# Editing a minibinder against a DUF1748 protein

The target was a DUF1748-domain-containing protein from Agaricomycetes incertae sedis, or possibly one domain of it: MLGTLIHWGIDAVLLSAFLAGIRRTTGLTPKLSDVPNKDVRQLLRSYLEFGEYIFDFAVVIFGRSTSFERRS

The starting design was an 87-residue minibinder: HLHMSRSELRRFVRYIKNYAKRKLREITRAAVRYGRRTIAAADAAPEHELSEESKRKIKRDARKLIRASYDTSDFIADPLDEFEAAV

The two are predicted to dock like this:
């Protein structure tokens, strides 16, 4: 039970950070306008914003994003 | 409450790192697969459904996604290794 919660947390963090990395490198982001349910759309937006914070936190902590972040 | 030796903590962190790296590879492979399937679909689409310019744009964006997927995977993997080493 506790192990399941940890795995779900790791999955969510990794996926959100990965999507943030894709957006920052390419400018491509999931198309939320195709989501008809307003509540689902807001949840997805919040999730993507969470991934941006995780990515920013990693950049600050490790200071090693210079090779591709500075080329924007 | 919790009683955890240094060796137990290090083993737990190693487990978390190994799981995270495996999941990261799975996510990366899924993204690359999606990009490749998108390119194939654009190539197969008849011109009356999708113009040649639209096909070119779609394929370009898909190739960017594939490249970015590998780059992002490498970027995330480095902090995972450093986290384990810090423990």
């Amino acid at each position: 039970m506790l192990g399941t919660l940890i795995h779900w947390g790791i999955d969510a963090v990794l996926l959100s950070a990965f999507l943030a990395g894709i957006r920052r490198t390419t400018g491509l982001t999931p198309k939320l306008s195709d989501v008809p349910n307003k509540d689902v759309r807001q949840l997805l937006r919040s999730y993507l914003e969470f991934g941006e914070y995780i990515f920013d936190f990693a950049v600050v902590i490790f200071g090693r994003s210079t090779s591709f972040e500075r080329r924007s | 409450h919790l009683h955890m030796s240094r060796s137990e903590l290090r083993r737990f962190v190693r487990y978390i790192k190994n799981y995270a790296k495996r999941k990261l590879r799975e996510i990366t492979r899924a993204a690359v697969r999606y990009g490749r399937r998108t390119i194939a679909a654009a190539d197969a689409a008849p011109e009356h459904e999708l113009s040649e310019e639209s096909k070119r744009k779609i394929k370009r964006d898909a190739r960017k996604l594939i490249r970015a997927s590998y780059d992002t995977s490498d970027f995330i993997a480095d902090p995972l290794d450093e986290f384990e080493a810090a423990v």

All structures and binding outcomes described here were computed by a prediction model, not measured in a laboratory.

The site was largely helical and hydrophobic, and the binder met it with two helices. The first ran along the target from Ile6 to Phe18, including a polar spot at His7 and Asp11. The second covered the target's Ala17, Phe18, Gly21, Ile22 and Thr25, then reached across to its Phe55 and Phe62.

Each variant was made from, and compared with, the best design so far, called the parent. Edits always refer to binder positions.

## P79V

For P79V, predicted binding to the target was much higher. Pro79, in the binder's second helix, had rested against the target's Phe62. Valine kept that contact and added the target's Ala58. Elsewhere, binder residues Asp61, Phe75 and Glu82 picked up target residues Leu28, Phe62 and Ser65, respectively.

Proline cannot donate the backbone hydrogen bond a helix needs, so replacing it may have let the whole helix settle more closely. This variant became the parent.

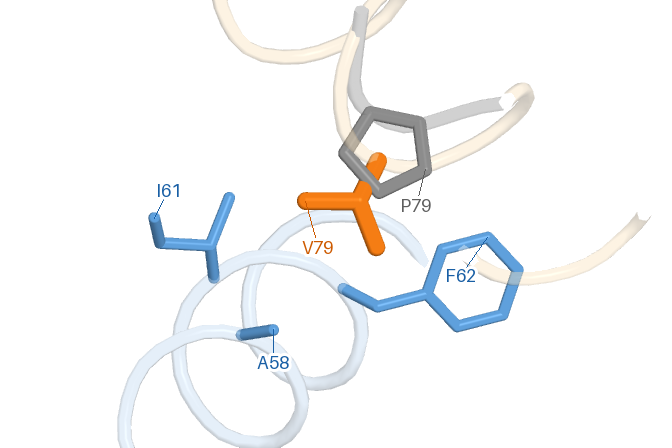
P79V beside target residues Ala58, Ile61 and Phe62, with the old side chain in gray, the new one in orange and the target's residues in blue. Dashes in these pictures mark polar contacts in a single prediction; the description keeps to bonds found in a majority of the models.

## Y19S

Relative to the parent, Y19S was predicted to disfavor complex formation. Tyr19, in the binder's first helix, had lain against the target's His7 and Ile10 and hydrogen-bonded to its Asp11. Serine only grazed the first two and lost the bond. Both side chains carry a hydroxyl, but serine probably lacked the reach and packing surface that the ring supplied. Tyrosine stayed.

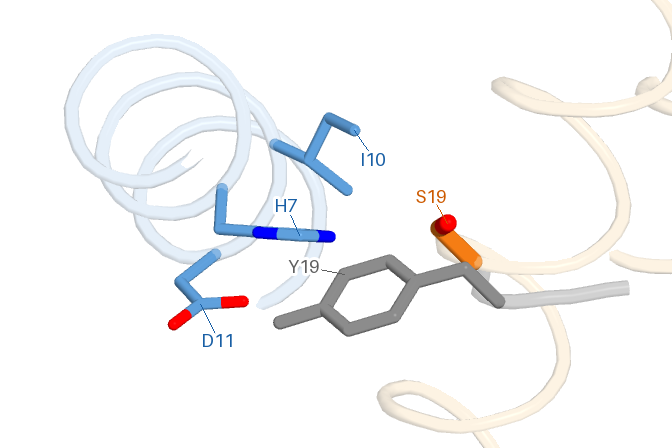
Y19S with target residues His7, Ile10 and Asp11.

## F75Q

Grafting F75Q onto the parent loosened its modelled grip on the target. Phe75, in the binder's second helix, had covered a hydrophobic patch made of the target's Phe55, Ala58, Val59 and Phe62. Glutamine merely brushed Phe55, and the binder's Asp78 and Glu82 lost their respective contacts with the target's Phe62 and Ser65. A flexible, polar amide was presumably a poor cover for so greasy a surface, and the edit was dropped.

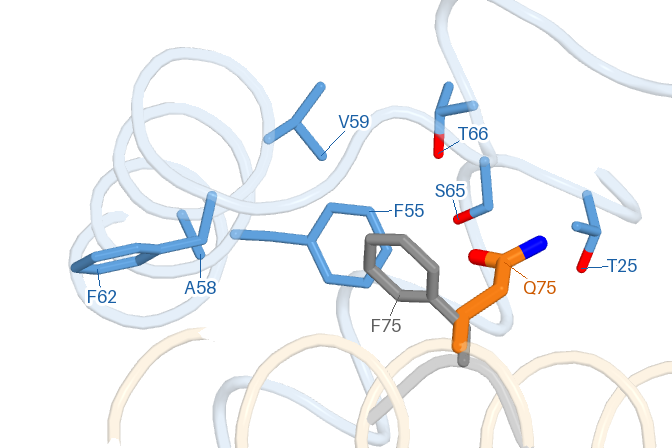
F75Q among target residues including Phe55, Ala58, Val59 and Phe62.

## L65V

L65V made the predicted binding neither tighter nor looser. Leu65, in the binder's second helix, had leaned on the target's Ile22, whereas the shorter valine made only glancing contact with the target's Ile22, Thr26 and Leu28. Close packing on Ile22 apparently mattered little at this position. The parent was kept.

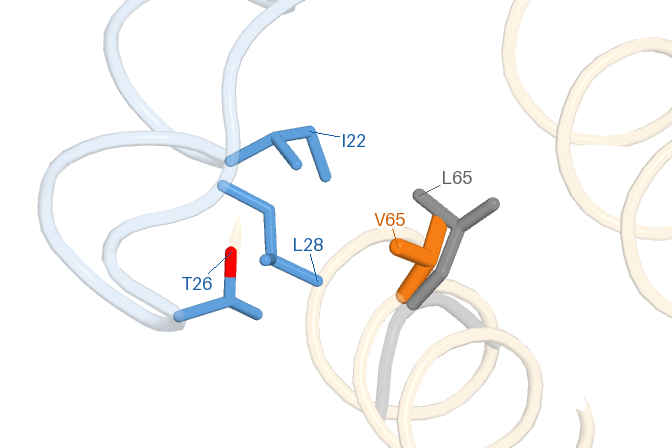
L65V near target residues Ile22, Thr26 and Leu28.

## A20I, K64Q and I76V

With A20I, K64Q and I76V together, computed binding was far lower. In the parent, first-helix Ala20 had met the target's Leu14. On the second helix, Lys64 had met the target's Thr26, and Ile76 its Ala17 and Phe18.

The variant could not be placed reliably on the target, leaving no new contacts to read. Crowding at position 20 or lost packing at 76 were both plausible, but no single edit could be blamed. All three were discarded.

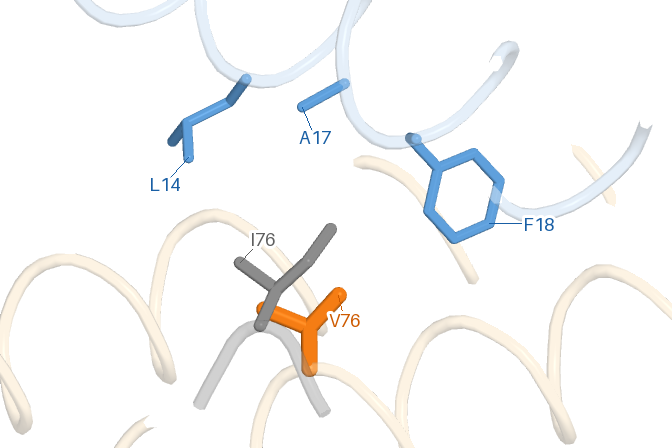
I76V with target residues Leu14, Ala17 and Phe18.

## S69N

In the model, S69N seemed to strongly disfavor complex formation. The binder's small Ser69, in the second helix, had sat against the target's Phe18, and with asparagine no trustworthy bound arrangement emerged. Other binder side chains also surrounded that ring, so there may have been too little room for a larger polar group. Serine was retained.

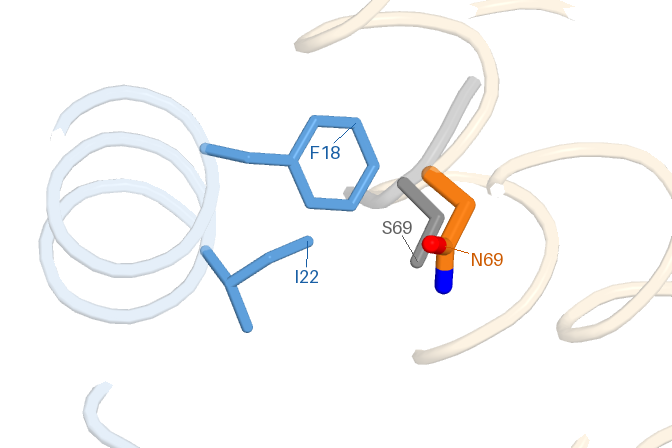
S69N beside target residues Phe18 and Ile22.

## F75V

Putting F75V into the parent weakened its predicted hold. Valine still met the target's Phe55 but lost its Ala58, Val59 and Phe62, and the binder's Glu82 came away from the target's Ser65. Hydrophobic character alone was apparently insufficient: the side chain also seemed to need enough size to span the patch. The edit was not kept.

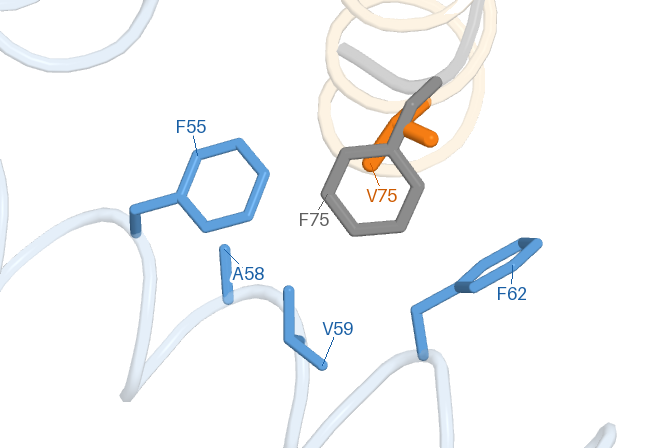
F75V with target residues Phe55, Ala58, Val59 and Phe62.

## L24E, L65F and F75L

L24E, L65F and F75L together gave what was predicted to be a far looser binder. In the parent, first-helix Leu24 had skimmed the target's Leu14 and Phe18, while the binder's Leu65 met the target's Ile22 and the binder's Phe75 covered the hydrophobic patch.

The variant's position on the target was too uncertain to interpret. It combined a charge near nonpolar surface, extra bulk at 65 and the loss of the ring at 75, any of which could have contributed. The parent stood.

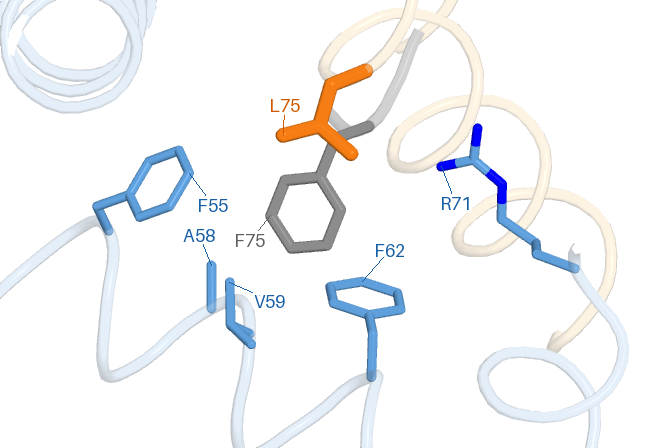
F75L among target residues including Phe55, Ala58, Val59 and Phe62.

## A20Y

For A20Y, expected binding fell sharply. The methyl group of the binder's Ala20 had fitted against the target's Leu14, and with tyrosine the model found no convincing complex. The helices probably approached too closely here to admit a ring. That would also fit the earlier variant containing A20I, although it carried other edits. Alanine stayed.

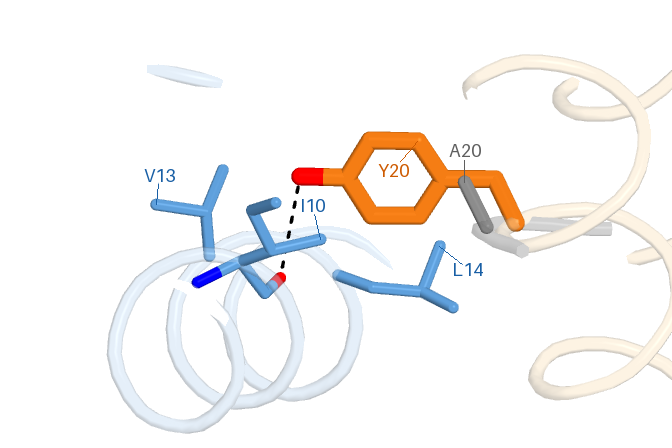
A20Y near target residues Ile10, Val13 and Leu14.

## L65I

L65I appeared to leave modelled complex formation unaffected. Where leucine had contacted the target's Ile22, isoleucine contacted its Leu28, trading one hydrophobic neighbor for another. Together with L65V, this suggested that several aliphatic shapes could serve here. The parent kept its leucine.

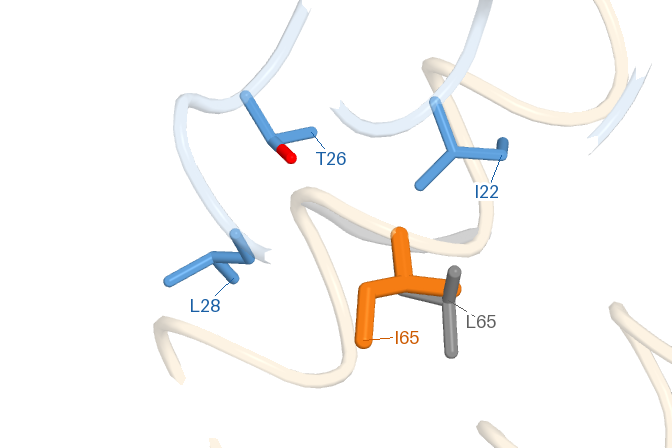
L65I with target residues Ile22, Thr26 and Leu28.

## K23L

Grafting K23L onto the parent loosened its predicted grip. Lys23, in the binder's first helix, had lain along the target's Asp11 and Leu14. Leucine kept both and added the target's Ile10. The binder's Leu24 also closed on the target's Leu14, while the binder's Ser69 lost the target's Phe18.

Added packing did not translate into a gain. Lysine had formed a salt bridge with that aspartate in the starting design, so removing the positive charge was a likely cost. The edit was dropped.

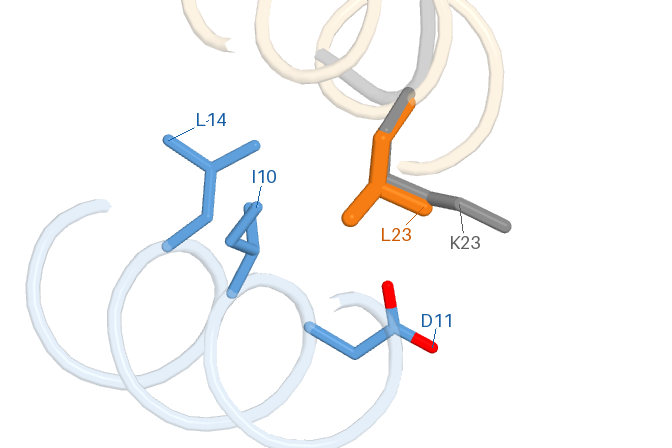
K23L beside target residues Ile10, Asp11 and Leu14.

## K64L

K64L left the binder about as tight as the parent in the prediction. The binder's Lys64 had rested on the target's Thr26, which leucine hardly reached. Unlike the lysine at 23, this one had no acidic partner among its contacts, which may be why it was dispensable. The parent was unchanged.

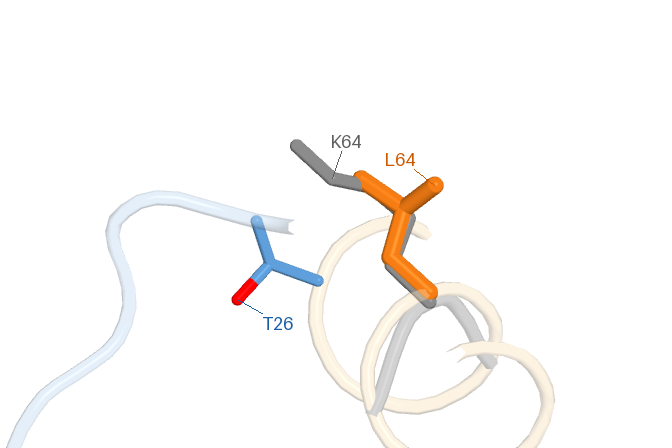
K64L next to target residue Thr26.

## E82I

For E82I, predicted binding was higher. Glu82, late in the binder's second helix, had contacted the target's Phe62 and Ser65 and hydrogen-bonded to that serine. Isoleucine gave up the bond, kept both contacts and added the target's Ile61, which the binder's Phe83 now met as well.

An exposed hydrogen bond competes with water and is often worth little, so covering more hydrophobic surface was plausibly the better trade. E82I joined P79V in the parent.

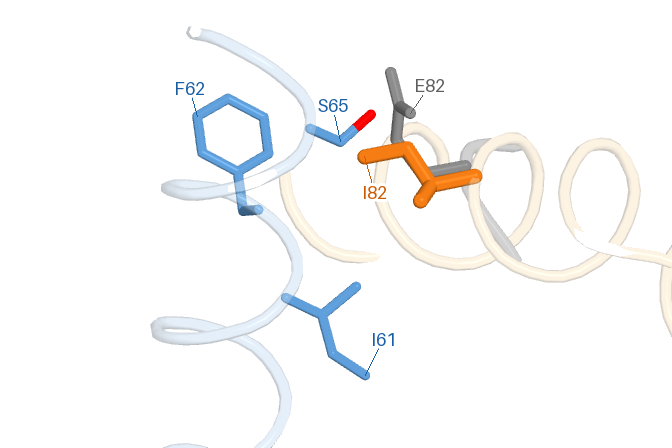
E82I with target residues Ile61, Phe62 and Ser65.

## F75I

Relative to the new parent, F75I was computed to strongly disfavor the complex. Isoleucine held the target's Phe55 but lost its Ala58, Val59 and Phe62, and the binder's Ile82 lost the target's Ser65. Like valine, isoleucine branches close to the backbone, and it probably could not reproduce the reach of a flat aromatic ring. Phenylalanine remained.

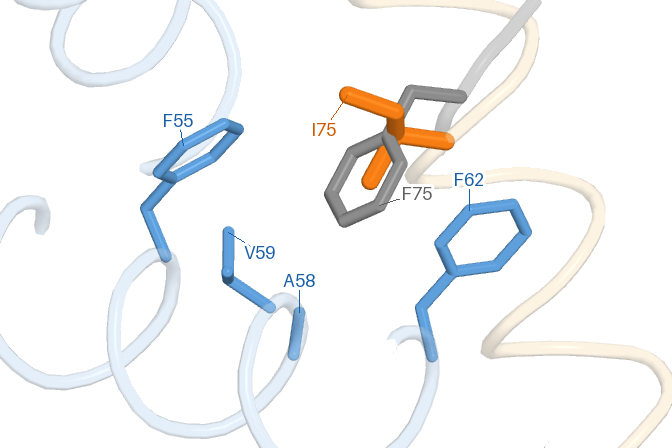
F75I beside target residues Phe55, Ala58, Val59 and Phe62.

## K64A, A68G and I76L

Adding K64A, A68G and I76L, all in the second helix, improved the parent's modelled grip. Alanine at 64 kept the contact with the target's Thr26. At 68, alanine had pressed on the target's Thr25, whereas glycine only skimmed its Ile22, Thr25 and Thr26. Leucine at 76 kept the target's Ala17 and exchanged its Phe18 for Phe55.

The binder's Thr72 gained a hydrogen bond to the backbone of the target's Gly21, and the binder's Val79 reached the target's Ile61. Binder residues Asp78 and Phe83 lost target residues Phe62 and Ile61, respectively. Smaller side chains and a reshaped one may have let the helix reseat, but the credit could not be divided. All three edits were carried forward.

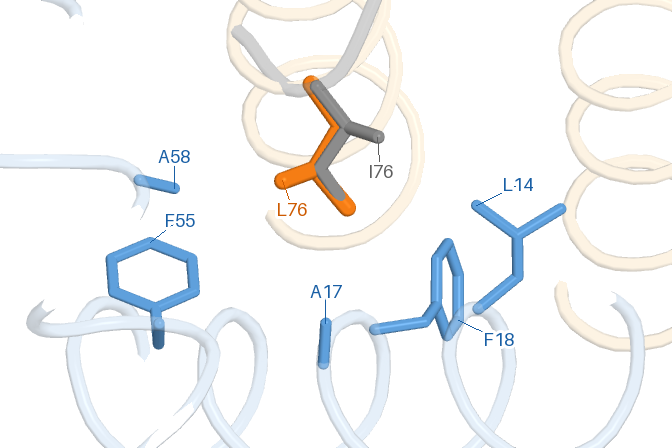
I76L among target residues Leu14, Ala17, Phe18, Phe55 and Ala58.

## Y15D

Y15D was predicted to make the binder neither tighter nor looser. Tyr15, in the binder's first helix, had touched the target's Leu2 and hydrogen-bonded to its His7. Aspartate kept only a faint contact with that leucine. The contacts did not explain why this cost so little, though the position lay near the edge of the site. Tyrosine was kept.

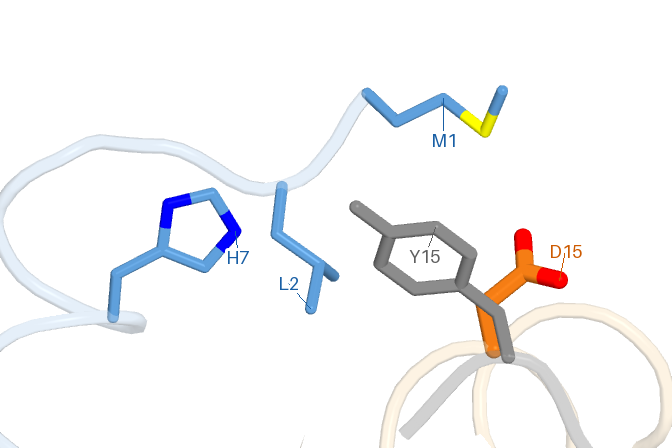
Y15D near target residues Met1, Leu2 and His7.

## L24K

For L24K, computed binding was lower. The binder's Leu24 had only brushed the target's Leu14 and Phe18, and lysine brushed just the former. On the other helix, the binder's Leu76 left the target's Ala17 and Phe55 for its Phe18, and the binder's Asp78 regained the target's Phe62. A charge beside the hydrophobic interface may have disturbed packing beyond its own light contacts. The edit was rejected.

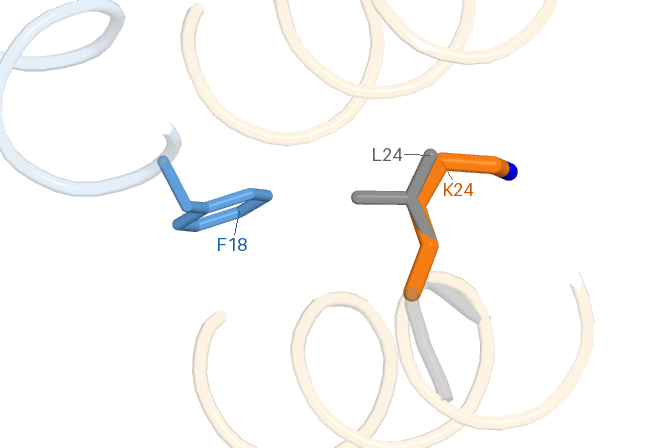
L24K with target residue Phe18.

## K23H, A64V and S69G

Together, K23H, A64V and S69G seemed to strongly disfavor complex formation in the model. Histidine at 23 still met the target's Asp11 and Leu14 but lacked lysine's salt bridge to the aspartate. Valine at 64 kept the target's Thr26. Where serine at 69 had fitted against the target's Phe18, glycine only grazed that ring and the target's Ile22. The binder's Asp61 also lost the target's Leu28.

The missing salt bridge and glycine's thinner packing were both suspects, given the earlier single edits at 23 and 69, but neither was isolated here. None of the edits was kept.

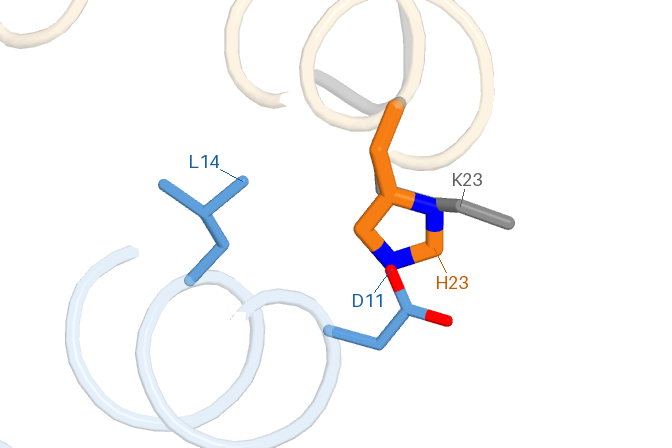
K23H beside target residues Asp11 and Leu14.

## Y19R, L65I and D78E

Grafting Y19R, L65I and D78E onto the parent loosened its expected grip. Tyrosine at 19 had packed against the target's His7, Ile10 and Asp11, hydrogen-bonding to the last. Arginine kept the histidine and formed a salt bridge with the aspartate, but lost Ile10. Position 65 again moved from the target's Ile22 to its Leu28, and glutamate at 78, in the second helix, firmed up a marginal contact with the target's Phe62.

L65I had been neutral in an earlier parent, so losing the tyrosine ring was a reasonable suspect, though D78E was never tested alone. The parent was retained.

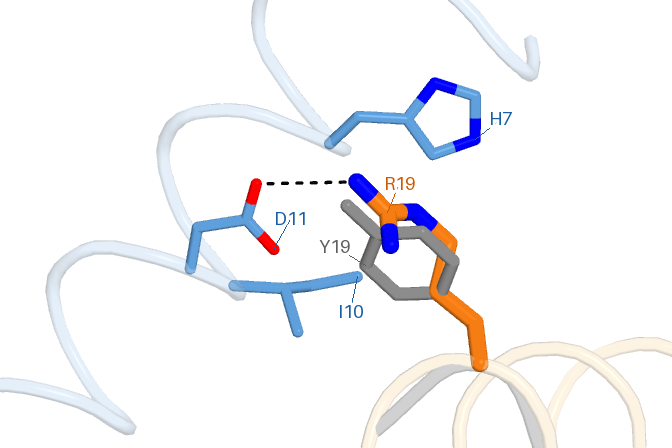
Y19R with target residues His7, Ile10 and Asp11.

## The final design

The best design carried P79V, E82I, K64A, A68G and I76L. It was predicted to bind far better than the start, with a confidently modelled interface.

Its sequence was: HLHMSRSELRRFVRYIKNYAKRKLREITRAAVRYGRRTIAAADAAPEHELSEESKRKIKRDARALIRGSYDTSDFLADVLDIFEAAV

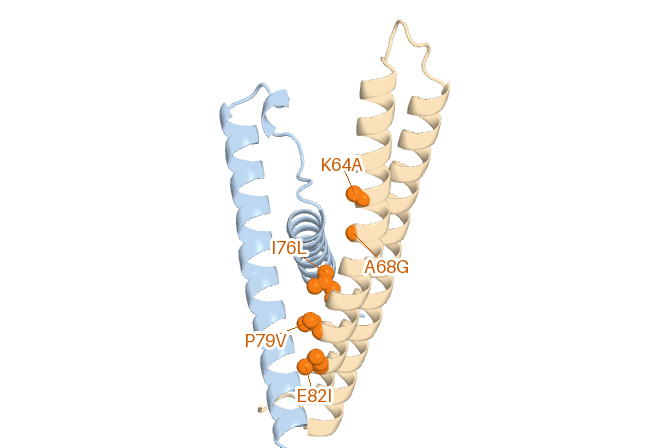
The whole final complex, with the target in pale blue, the binder in pale orange and the side chains that differ from the start as orange spheres.

## What this target wants from a binder

The predictions favored broad hydrophobic cover over the target's Phe55, Ala58, Val59, Ile61 and Phe62. On the binder's second helix, that meant phenylalanine at 75 over glutamine, valine or isoleucine, valine over proline at 79, and isoleucine over glutamate at 82. The binder's Ala64, Gly68 and Leu76 were favored as a set.

On the first helix, the predictions favored side chains that paired nonpolar packing with a polar tip for the target's Asp11: tyrosine at 19 and lysine at 23. The binder's Ile16, Ile27, Ala31 and Thr72 also lined the interface but were never edited.

The modelled results argued against bulk at the binder's Ala20, a larger amide in place of its Ser69, and a positive charge at its Leu24. Binder positions 15, 64 and 65 tolerated the single edits tried, making them the likeliest places to vary without losing predicted binding.